# Interface mutants of a minibinder against GarA

The target is the glycogen accumulation regulator GarA from Planctomycetaceae.

Target sequence: MKYYLIPQPDGKPIALNKAVILIGRHPDCDITVADSDRVSRRHCCVVQVNEHYMLRDLGSTNGVRVNGDLIDKEAVLAVGDEISVGDQRLIFAGANQSAGRSAKQYTKTVESESISHPAESEEFSGPIEVVDE

Starting binder sequence: GPYNYTEKEVIEMAKEIKKMPNPDEQEERAKKLMEVVKEMGNEKGLKAVLSILADVLIYRALKNQ

Predicted structure:
Amino acid sequence: MKYYLIPQPDGKPIALNKAVILIGRHPDCDITVADSDRVSRRHCCVVQVNEHYMLRDLGSTNGVRVNGDLIDKEAVLAVGDEISVGDQRLIFAGANQSAGRSAKQYTKTVESESISHPAESEEFSGPIEVVDE
Amino acid sequence: GPYNYTEKEVIEMAKEIKKMPNPDEQEERAKKLMEVVKEMGNEKGLKAVLSILADVLIYRALKNQ
Repeated sequence: MKYYLIPQPDGKPIALNKAVILIGRHPDCDITVADSDRVSRRHCCVVQVNEHYMLRDLGSTNGVRVNGDLIDKEAVLAVGDEISVGDQRLIFAGANQSAGRSAKQYTKTVESESISHPAESEEFSGPIEVVDE
Repeated sequence: GPYNYTEKEVIEMAKEIKKMPNPDEQEERAKKLMEVVKEMGNEKGLKAVLSILADVLIYRALKNQ
């Protein structure tokens, strides 16, 4: 099975074809997030261990988020997870998926001044399910 | 039996592997432990083993720069 990181909102899928995919501001990274003061030179990486993919924070200044939550050093990725590196969002996808769940429901808890705002983490049990918050 | 390990025991085994000075031996032992934790379905144990293997791969990748 082939896996990708898909830059949001409209980036081209990047194949995860190496054991270690380095992400950061430095041009030597496999994925370069240029022109971002919020991204460290070697910010994080995605590491393939057999069929598993792990995100590892490499001591970044501003941290790394998965589905809006700041990770504690590392996280095992699941298809549909949204990785945030500064302002750059990347969806971890398999061959047959591009987005998975909407990632919007998580980002609000980390943006400081968004507490008590209306848009909550709603459950999306299907494309037509109506009772969202 | 081969699956008598507790979660605590798996974590301690992973810590001992992480202390090894030889990355090739770390990798070999971590792969064996991975097979055990996969059959157990132990989520925290799996993450601990994946962390060791990730350390080895990252070390090698960054050392070749």

All structures and outcomes here are computed, so each verdict on binding is a prediction from a modeled interface, not a measurement.

## Mutant 1

The binder mutations p.Glu25Val/p.Lys31Gln are predicted to be tolerated, with no appreciable change. Both lie in helix 2, where neither original residue holds a stable target contact, and Gln31 only grazes target Asn50. Since only advantageous mutants are carried forward, the starting binder remains the working design.

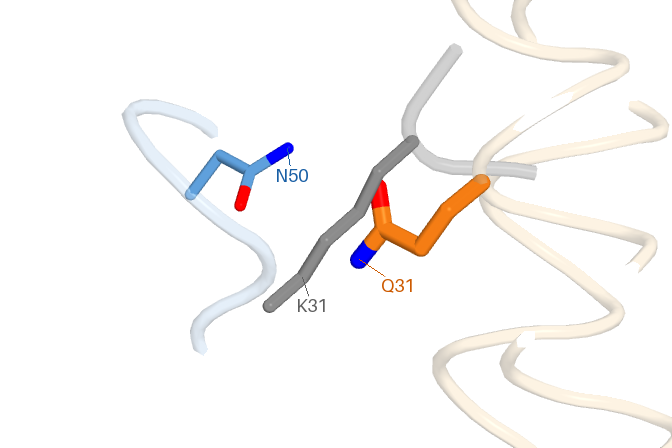
Binder p.Lys31Gln near target Asn50, with the old side chain gray, the new one orange and target residues blue. Each close-up shows one of several predicted models, with close polar atoms joined by dashes; only those that persist from model to model count as bonds in the text.

## Mutant 2

p.Lys18Arg/p.Ile58Gln is predicted to be severely damaging and yields no reliable pose. Arginine preserves the positive charge of helix 1 near target Lys73. In helix 3, Ile58 rests against target Cys45, Val47 and Arg56, and a polar amide may suit this largely nonpolar contact poorly.

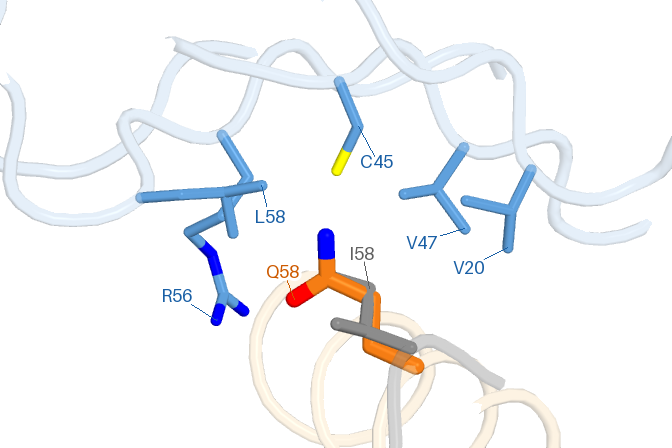
p.Ile58Gln overlaid on the earlier pose, with target Cys45, Val47 and Arg56.

## Mutant 3

Severe damage is predicted for p.Asp55Glu/p.Ile58Phe/p.Leu62Glu, which cannot be placed with confidence. These helix 3 mutations lengthen the side chain salt-bridged to target Arg56, enlarge the one against target Cys45 and Val47, and add charge near target Leu22 and Arg42. Their effects cannot be separated.

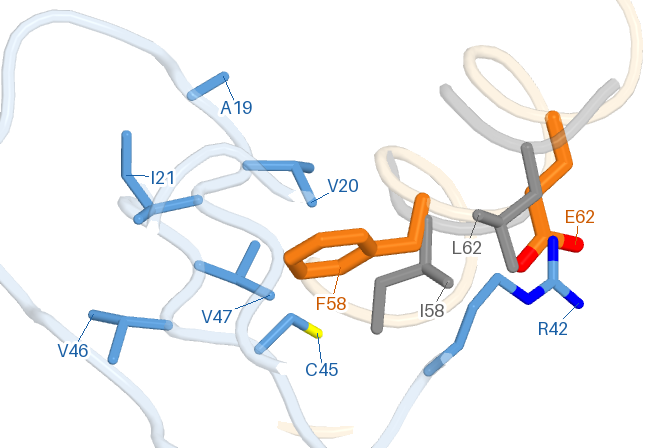
p.Ile58Phe/p.Leu62Glu overlaid on the earlier pose, with target Val20, Arg42, Cys45 and Val47.

## Mutant 4

p.Glu35Lys/p.Val36Ile/p.Leu50Ile is predicted to be advantageous and becomes the working design. The two helix 2 positions have no lasting target contact before or after. In helix 3, Ile50 keeps leucine's contacts with target Val49, His52 and Met54, while a shift in pose brings binder Ser51 against that methionine. The branched isoleucine may seat the helix better, but it is not tested alone.

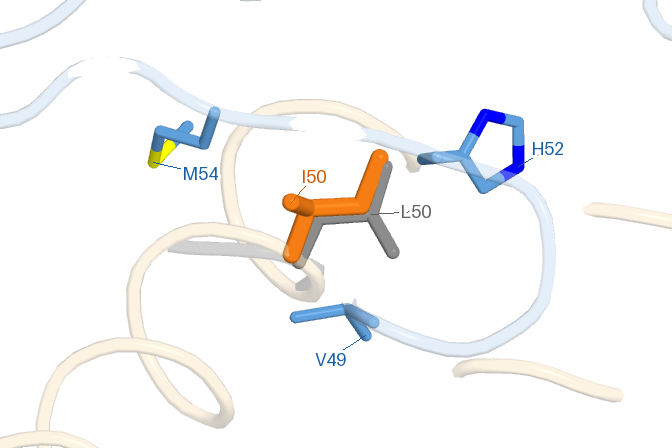
p.Leu50Ile with target Val49, His52 and Met54, the old binder overlaid on the new pose.

## Mutant 5

The pair p.Ala54Arg/p.Asp55Gln is predicted to be strongly damaging, leaving the binding mode uncertain. A long cation replaces the methyl group against target Val47, and the charge that pairs with target Arg56 disappears. Either crowding or lost electrostatic attraction could be responsible.

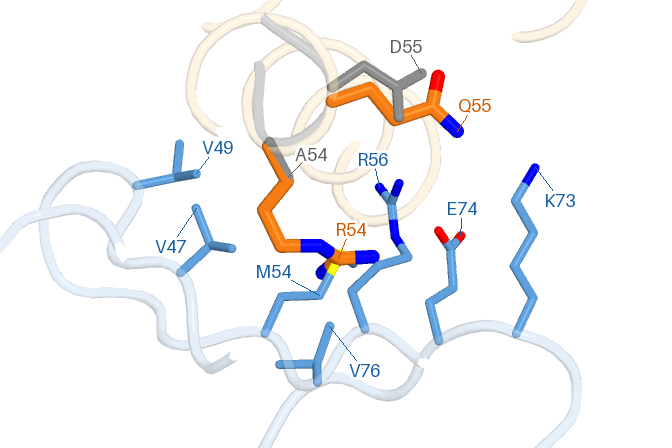
p.Ala54Arg/p.Asp55Gln overlaid on the earlier pose, with target Val47, Met54 and Arg56.

## Mutant 6

For p.Leu46Pro/p.Lys47Arg/p.Ile58Phe, the prediction is severe damage, with no dependable pose. Binder Leu46 only brushes target His52, and binder Lys47 skims target Met54, Glu74 and Val76. Proline may nevertheless distort helix 3, and Phe58, shared with mutant 3, may be too bulky for isoleucine's place.

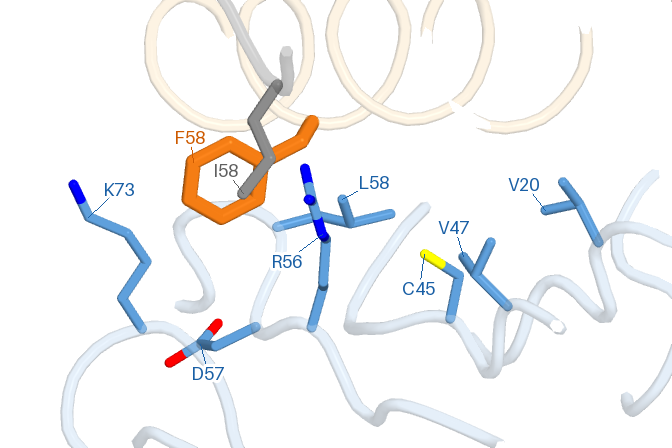
p.Ile58Phe with target Val20, Cys45, Val47 and Arg56.

## Mutant 7

p.Ile50Leu/p.Ala54Leu is predicted to be damaging. The restored Leu50 keeps the same partners, while Leu54 reaches beyond target Val47 to Met54, Arg56 and Glu74. However, the pose moves, and binder Ser51 loses both its packing against target Met54 and its backbone hydrogen bond to target Arg56. The added bulk may displace the helix, although the reversion could also contribute.

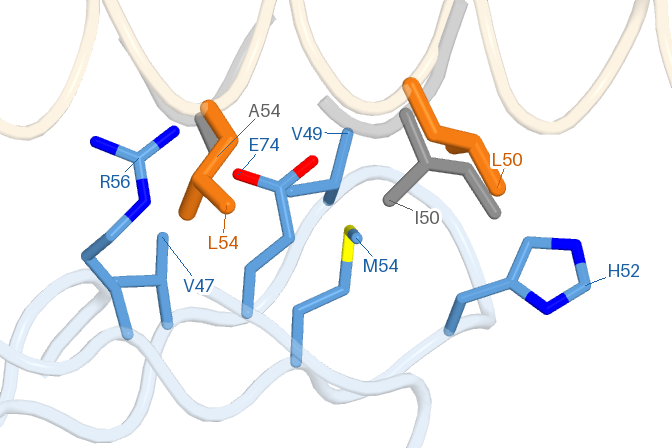
p.Ile50Leu/p.Ala54Leu with target Val47, Val49, His52, Met54, Arg56 and Glu74.

## Mutant 8

Together, p.Ile50Leu/p.Ile58Val/p.Ala61Gly are predicted to be highly damaging. Leu50 retains its contacts, but the shorter Val58 gives up target Cys45, Val47 and Arg56 for Val20, which Gly61 no longer touches. Binder Ser51 also leaves target Met54 as the pose shifts. Smaller side chains probably leave this surface underpacked, and glycine may weaken the helix.

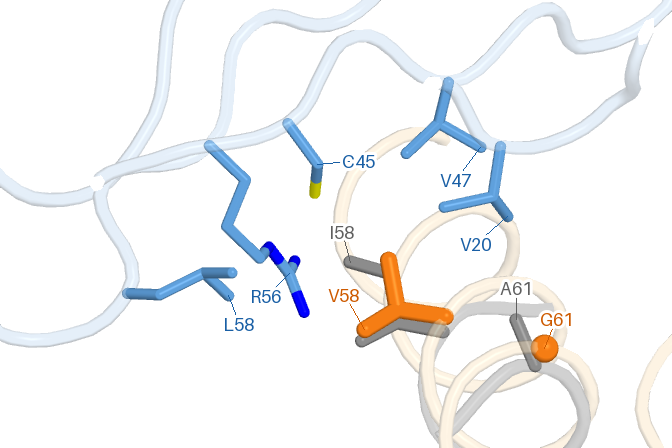
p.Ile58Val/p.Ala61Gly with target Val20, Cys45, Val47 and Arg56.

## Mutant 9

p.Ser51Pro/p.Asp55Glu is predicted to be severely damaging. Pro51 leans on target Glu74 but loses serine's hydrogen bonds to Glu74 and Arg56 and its contact with target Met54, which binder Ala54 picks up in the altered pose. Glu55 preserves the salt bridge to target Arg56, evidently not enough to offset the other changes.

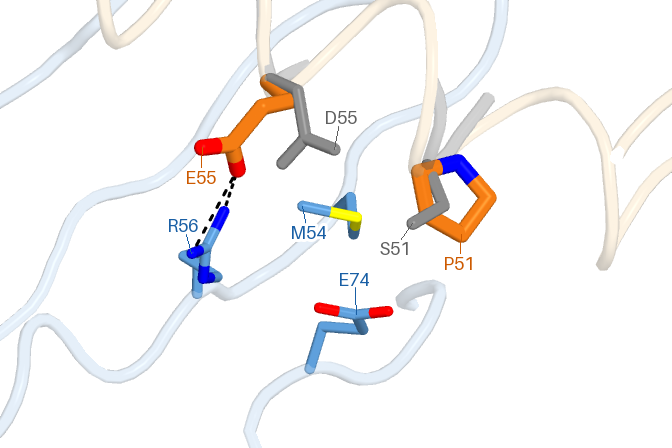
p.Ser51Pro/p.Asp55Glu with target Met54, Arg56 and Glu74, the old binder overlaid on the new pose.

## Mutant 10

A heavily damaging effect is predicted for p.Lys47Ile/p.Ala54Tyr/p.Leu57His, and no credible pose emerges. Ile47 replaces a lysine with only marginal contacts. Binder Ala54 and Leu57 both lie against target Val47, so a large ring and a more polar histidine may together disrupt that hydrophobic contact.

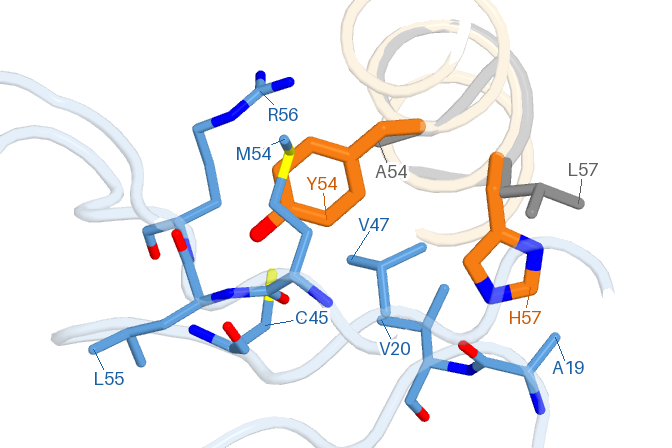
p.Ala54Tyr/p.Leu57His overlaid on the earlier pose, with target Val20, Val47, Met54 and Arg56.

## Mutant 11

p.Ser51Glu/p.Asp55Tyr is predicted to be severely damaging, with the binder's position unresolved. Glu51 puts an acid where serine hydrogen-bonds to target Glu74, inviting repulsion, and Tyr55 cannot form the salt bridge to target Arg56. Two neighboring polar anchors are thus altered at once.

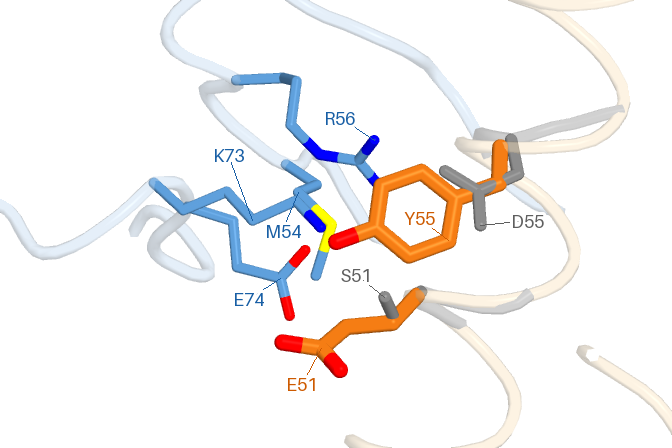
p.Ser51Glu/p.Asp55Tyr overlaid on the earlier pose, with target Met54, Arg56 and Glu74.

## Mutant 12

The combination p.Leu46Glu/p.Ala54Tyr is predicted to be strongly damaging. Glu46 loses leucine's faint contact with target His52, while Tyr54 adds target Val49 and Met54 to Val47. In the shifted pose, binder Leu57 and Leu62 reach target Ala19 and Leu58, respectively. Meanwhile, binder Ile50 and Ser51 leave target Met54, and the salt bridge from binder Lys38 to target Glu51 breaks. As in mutant 7, bulk at binder position 54 appears to gain contacts at its neighbors' expense.

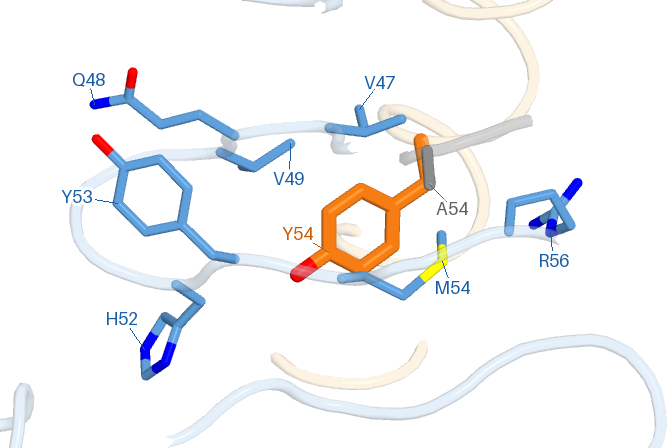
p.Ala54Tyr with target Val47, Val49, Met54 and Arg56.

## Mutant 13

p.Lys18Gln/p.Ser51Ala is predicted to be damaging, even though Gln18 removes a like charge near target Lys73. Ala51 keeps the backbone hydrogen bond to target Arg56 but has no hydroxyl for target Glu74. The pose changes, and binder residues 50 and 51 both lose target Met54. These losses plausibly outweigh any relief of repulsion.

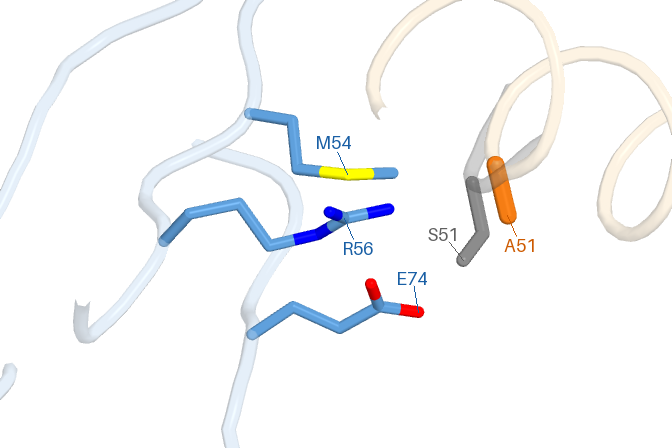
p.Ser51Ala with target Met54, Arg56 and Glu74.

## Mutant 14

p.Lys47Arg/p.Leu62Tyr is predicted to be highly damaging. Arg47 still grazes target Met54 but no longer reaches Glu74 or Val76, whereas Tyr62 turns a glancing contact with target Arg42 into packing. Binder Ser51 slips off target Met54 as the pose adjusts. These modest changes do not explain so large an effect.

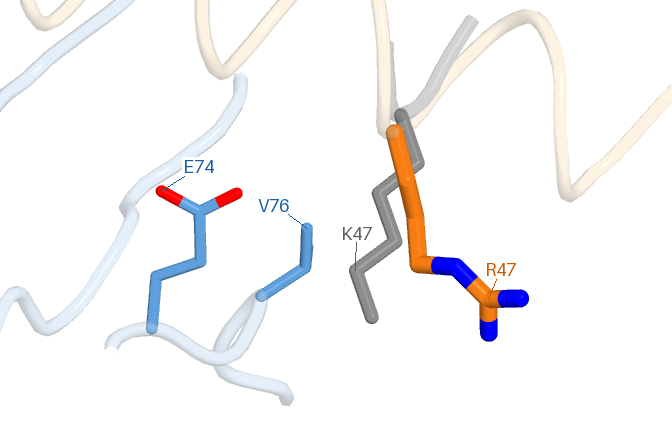
p.Lys47Arg with target Glu74 and Val76.

## Mutant 15

p.Lys47Phe/p.Leu57Tyr is predicted to be advantageous, and both mutations enter the working design. Phe47 packs against target Met54, Glu74 and Val76, which lysine merely skims. Tyr57 keeps target Val47 and adds Val49. The rings probably cover more of the nonpolar strand surface. The shifted binder loses the contact between its Ser51 and target Met54, so that contact appears dispensable.

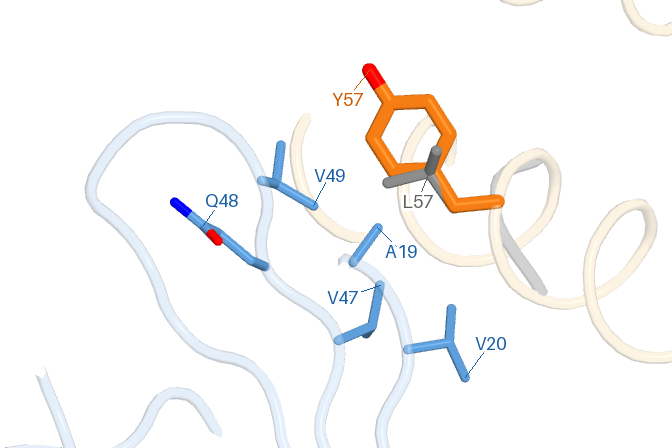
p.Leu57Tyr with target Val47 and Val49.

## Mutant 16

Severe damage is the prediction for p.Ser51Lys/p.Asp55Glu, although Lys51 forms a salt bridge with target Glu74 and Glu55 keeps the one with target Arg56. The pose moves, the backbone hydrogen bond from binder position 51 to target Arg56 is lost, and binder Phe47 leaves target Glu74. Longer side chains may pair the charges while holding the helix out of position.

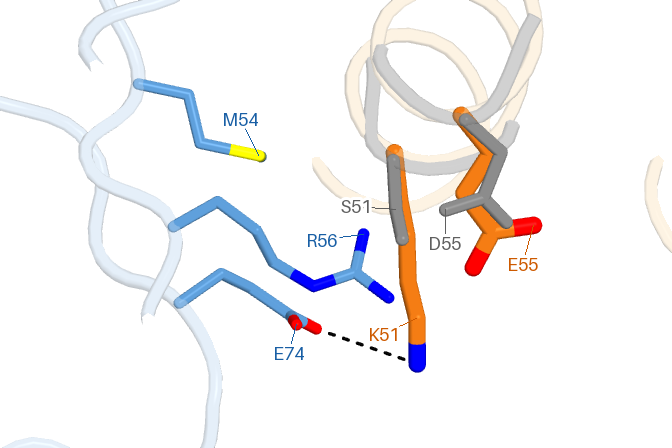
p.Ser51Lys/p.Asp55Glu with target Met54, Arg56 and Glu74.

## Mutant 17

p.Gly1Ser/p.Val10Leu is predicted to be advantageous and is adopted into the working design. Neither the N-terminal loop position nor the helix 1 position has a stable target contact before or after, so contacts do not explain the gain. Leucine favors helices more than valine does, making an effect on the binder's own fold possible.

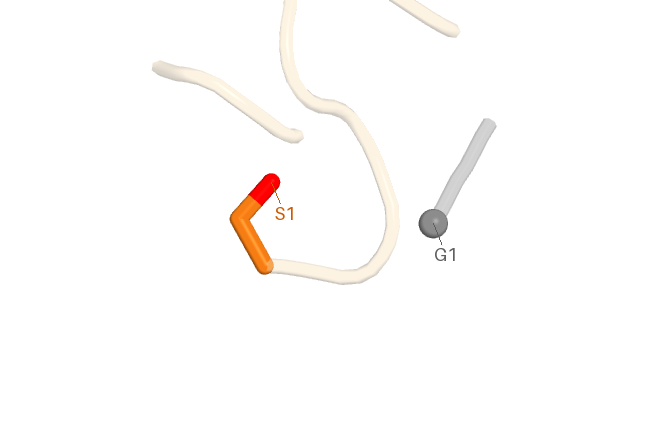
p.Gly1Ser, with the old binder overlaid on the new pose and no target residue near enough to draw.

## Mutant 18

The mutations p.Pro2Lys/p.Phe47Lys are predicted to be damaging. Binder position 2, in the N-terminal loop, stays free of lasting target contacts. Restoring Lys47 replaces the ring's packing against target Met54, Glu74 and Val76 with a slight touch on Glu74, the likelier source of the loss.

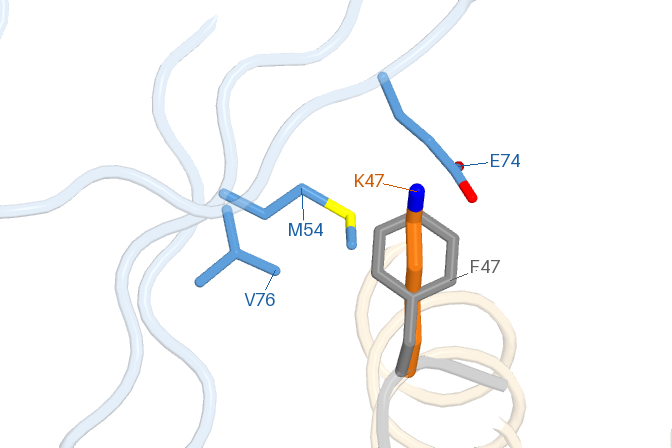
p.Phe47Lys with target Met54, Glu74 and Val76.

## Mutant 19

p.Pro2Lys/p.Lys31Gln is predicted to be tolerated, with essentially no change, and is not retained. Lys2 again has no stable target contact. Gln31 hydrogen-bonds to target Asn50 and binder Ile50 gains target Val76, without evident benefit. Tolerance of Lys2 here further implicates the loss of Phe47 in mutant 18.

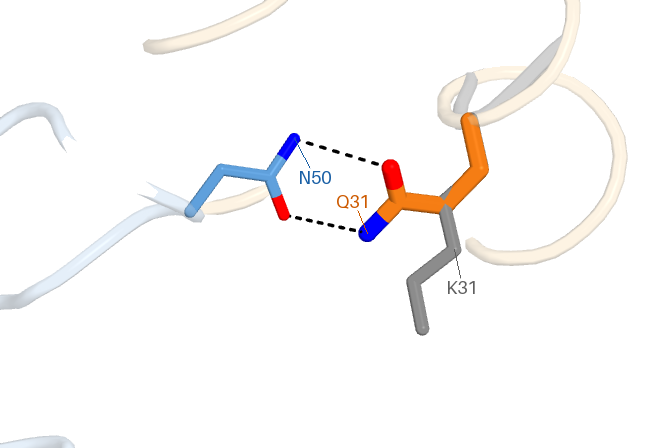
p.Lys31Gln with target Asn50, the old binder overlaid on the new pose.

## Final design and target preferences

The best design is mutant 17, which carries p.Gly1Ser/p.Val10Leu/p.Glu35Lys/p.Val36Ile/p.Lys47Phe/p.Leu50Ile/p.Leu57Tyr. Its interface is modeled with confidence, and it is predicted to bind far better than the starting binder.

Final binder sequence: SPYNYTEKELIEMAKEIKKMPNPDEQEERAKKLMKIVKEMGNEKGLFAVISILADVYIYRALKNQ

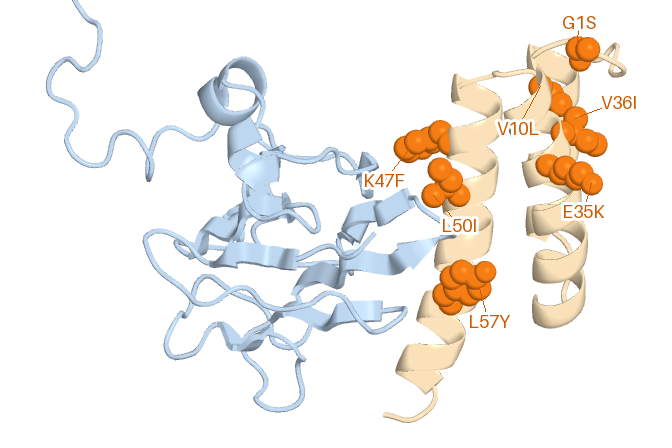
The final complex, with the target pale blue, the binder pale orange and side chains that differ from the start as orange spheres.

The predictions favor a helix laying nonpolar side chains across the target's strands. Aromatic rings suit binder position 47, over target Met54, Glu74 and Val76, and position 57, over target Val47 and Val49. Binder Ile50 and Leu53 also cover target Val49, while binder Ile58 fits against target Cys45, Val47 and Arg56. Binder Ala54 and Ala61 meet target Val47 and Val20, respectively, and binder Leu62 meets target Leu22.

Short polar side chains are favored at target Arg56 and Glu74: binder Ser51 hydrogen-bonds to both, and binder Asp55 forms a salt bridge with the arginine. At the edges, binder Lys38 pairs with target Glu51, and binder Gln65 with target Arg42.

The predictions argue against enlarging binder Ala54, replacing Ser51, Asp55 or Ile58, or placing proline in helix 3, although all such mutations are tested only in combination. Added contacts are favored only where the helix can keep its existing anchors.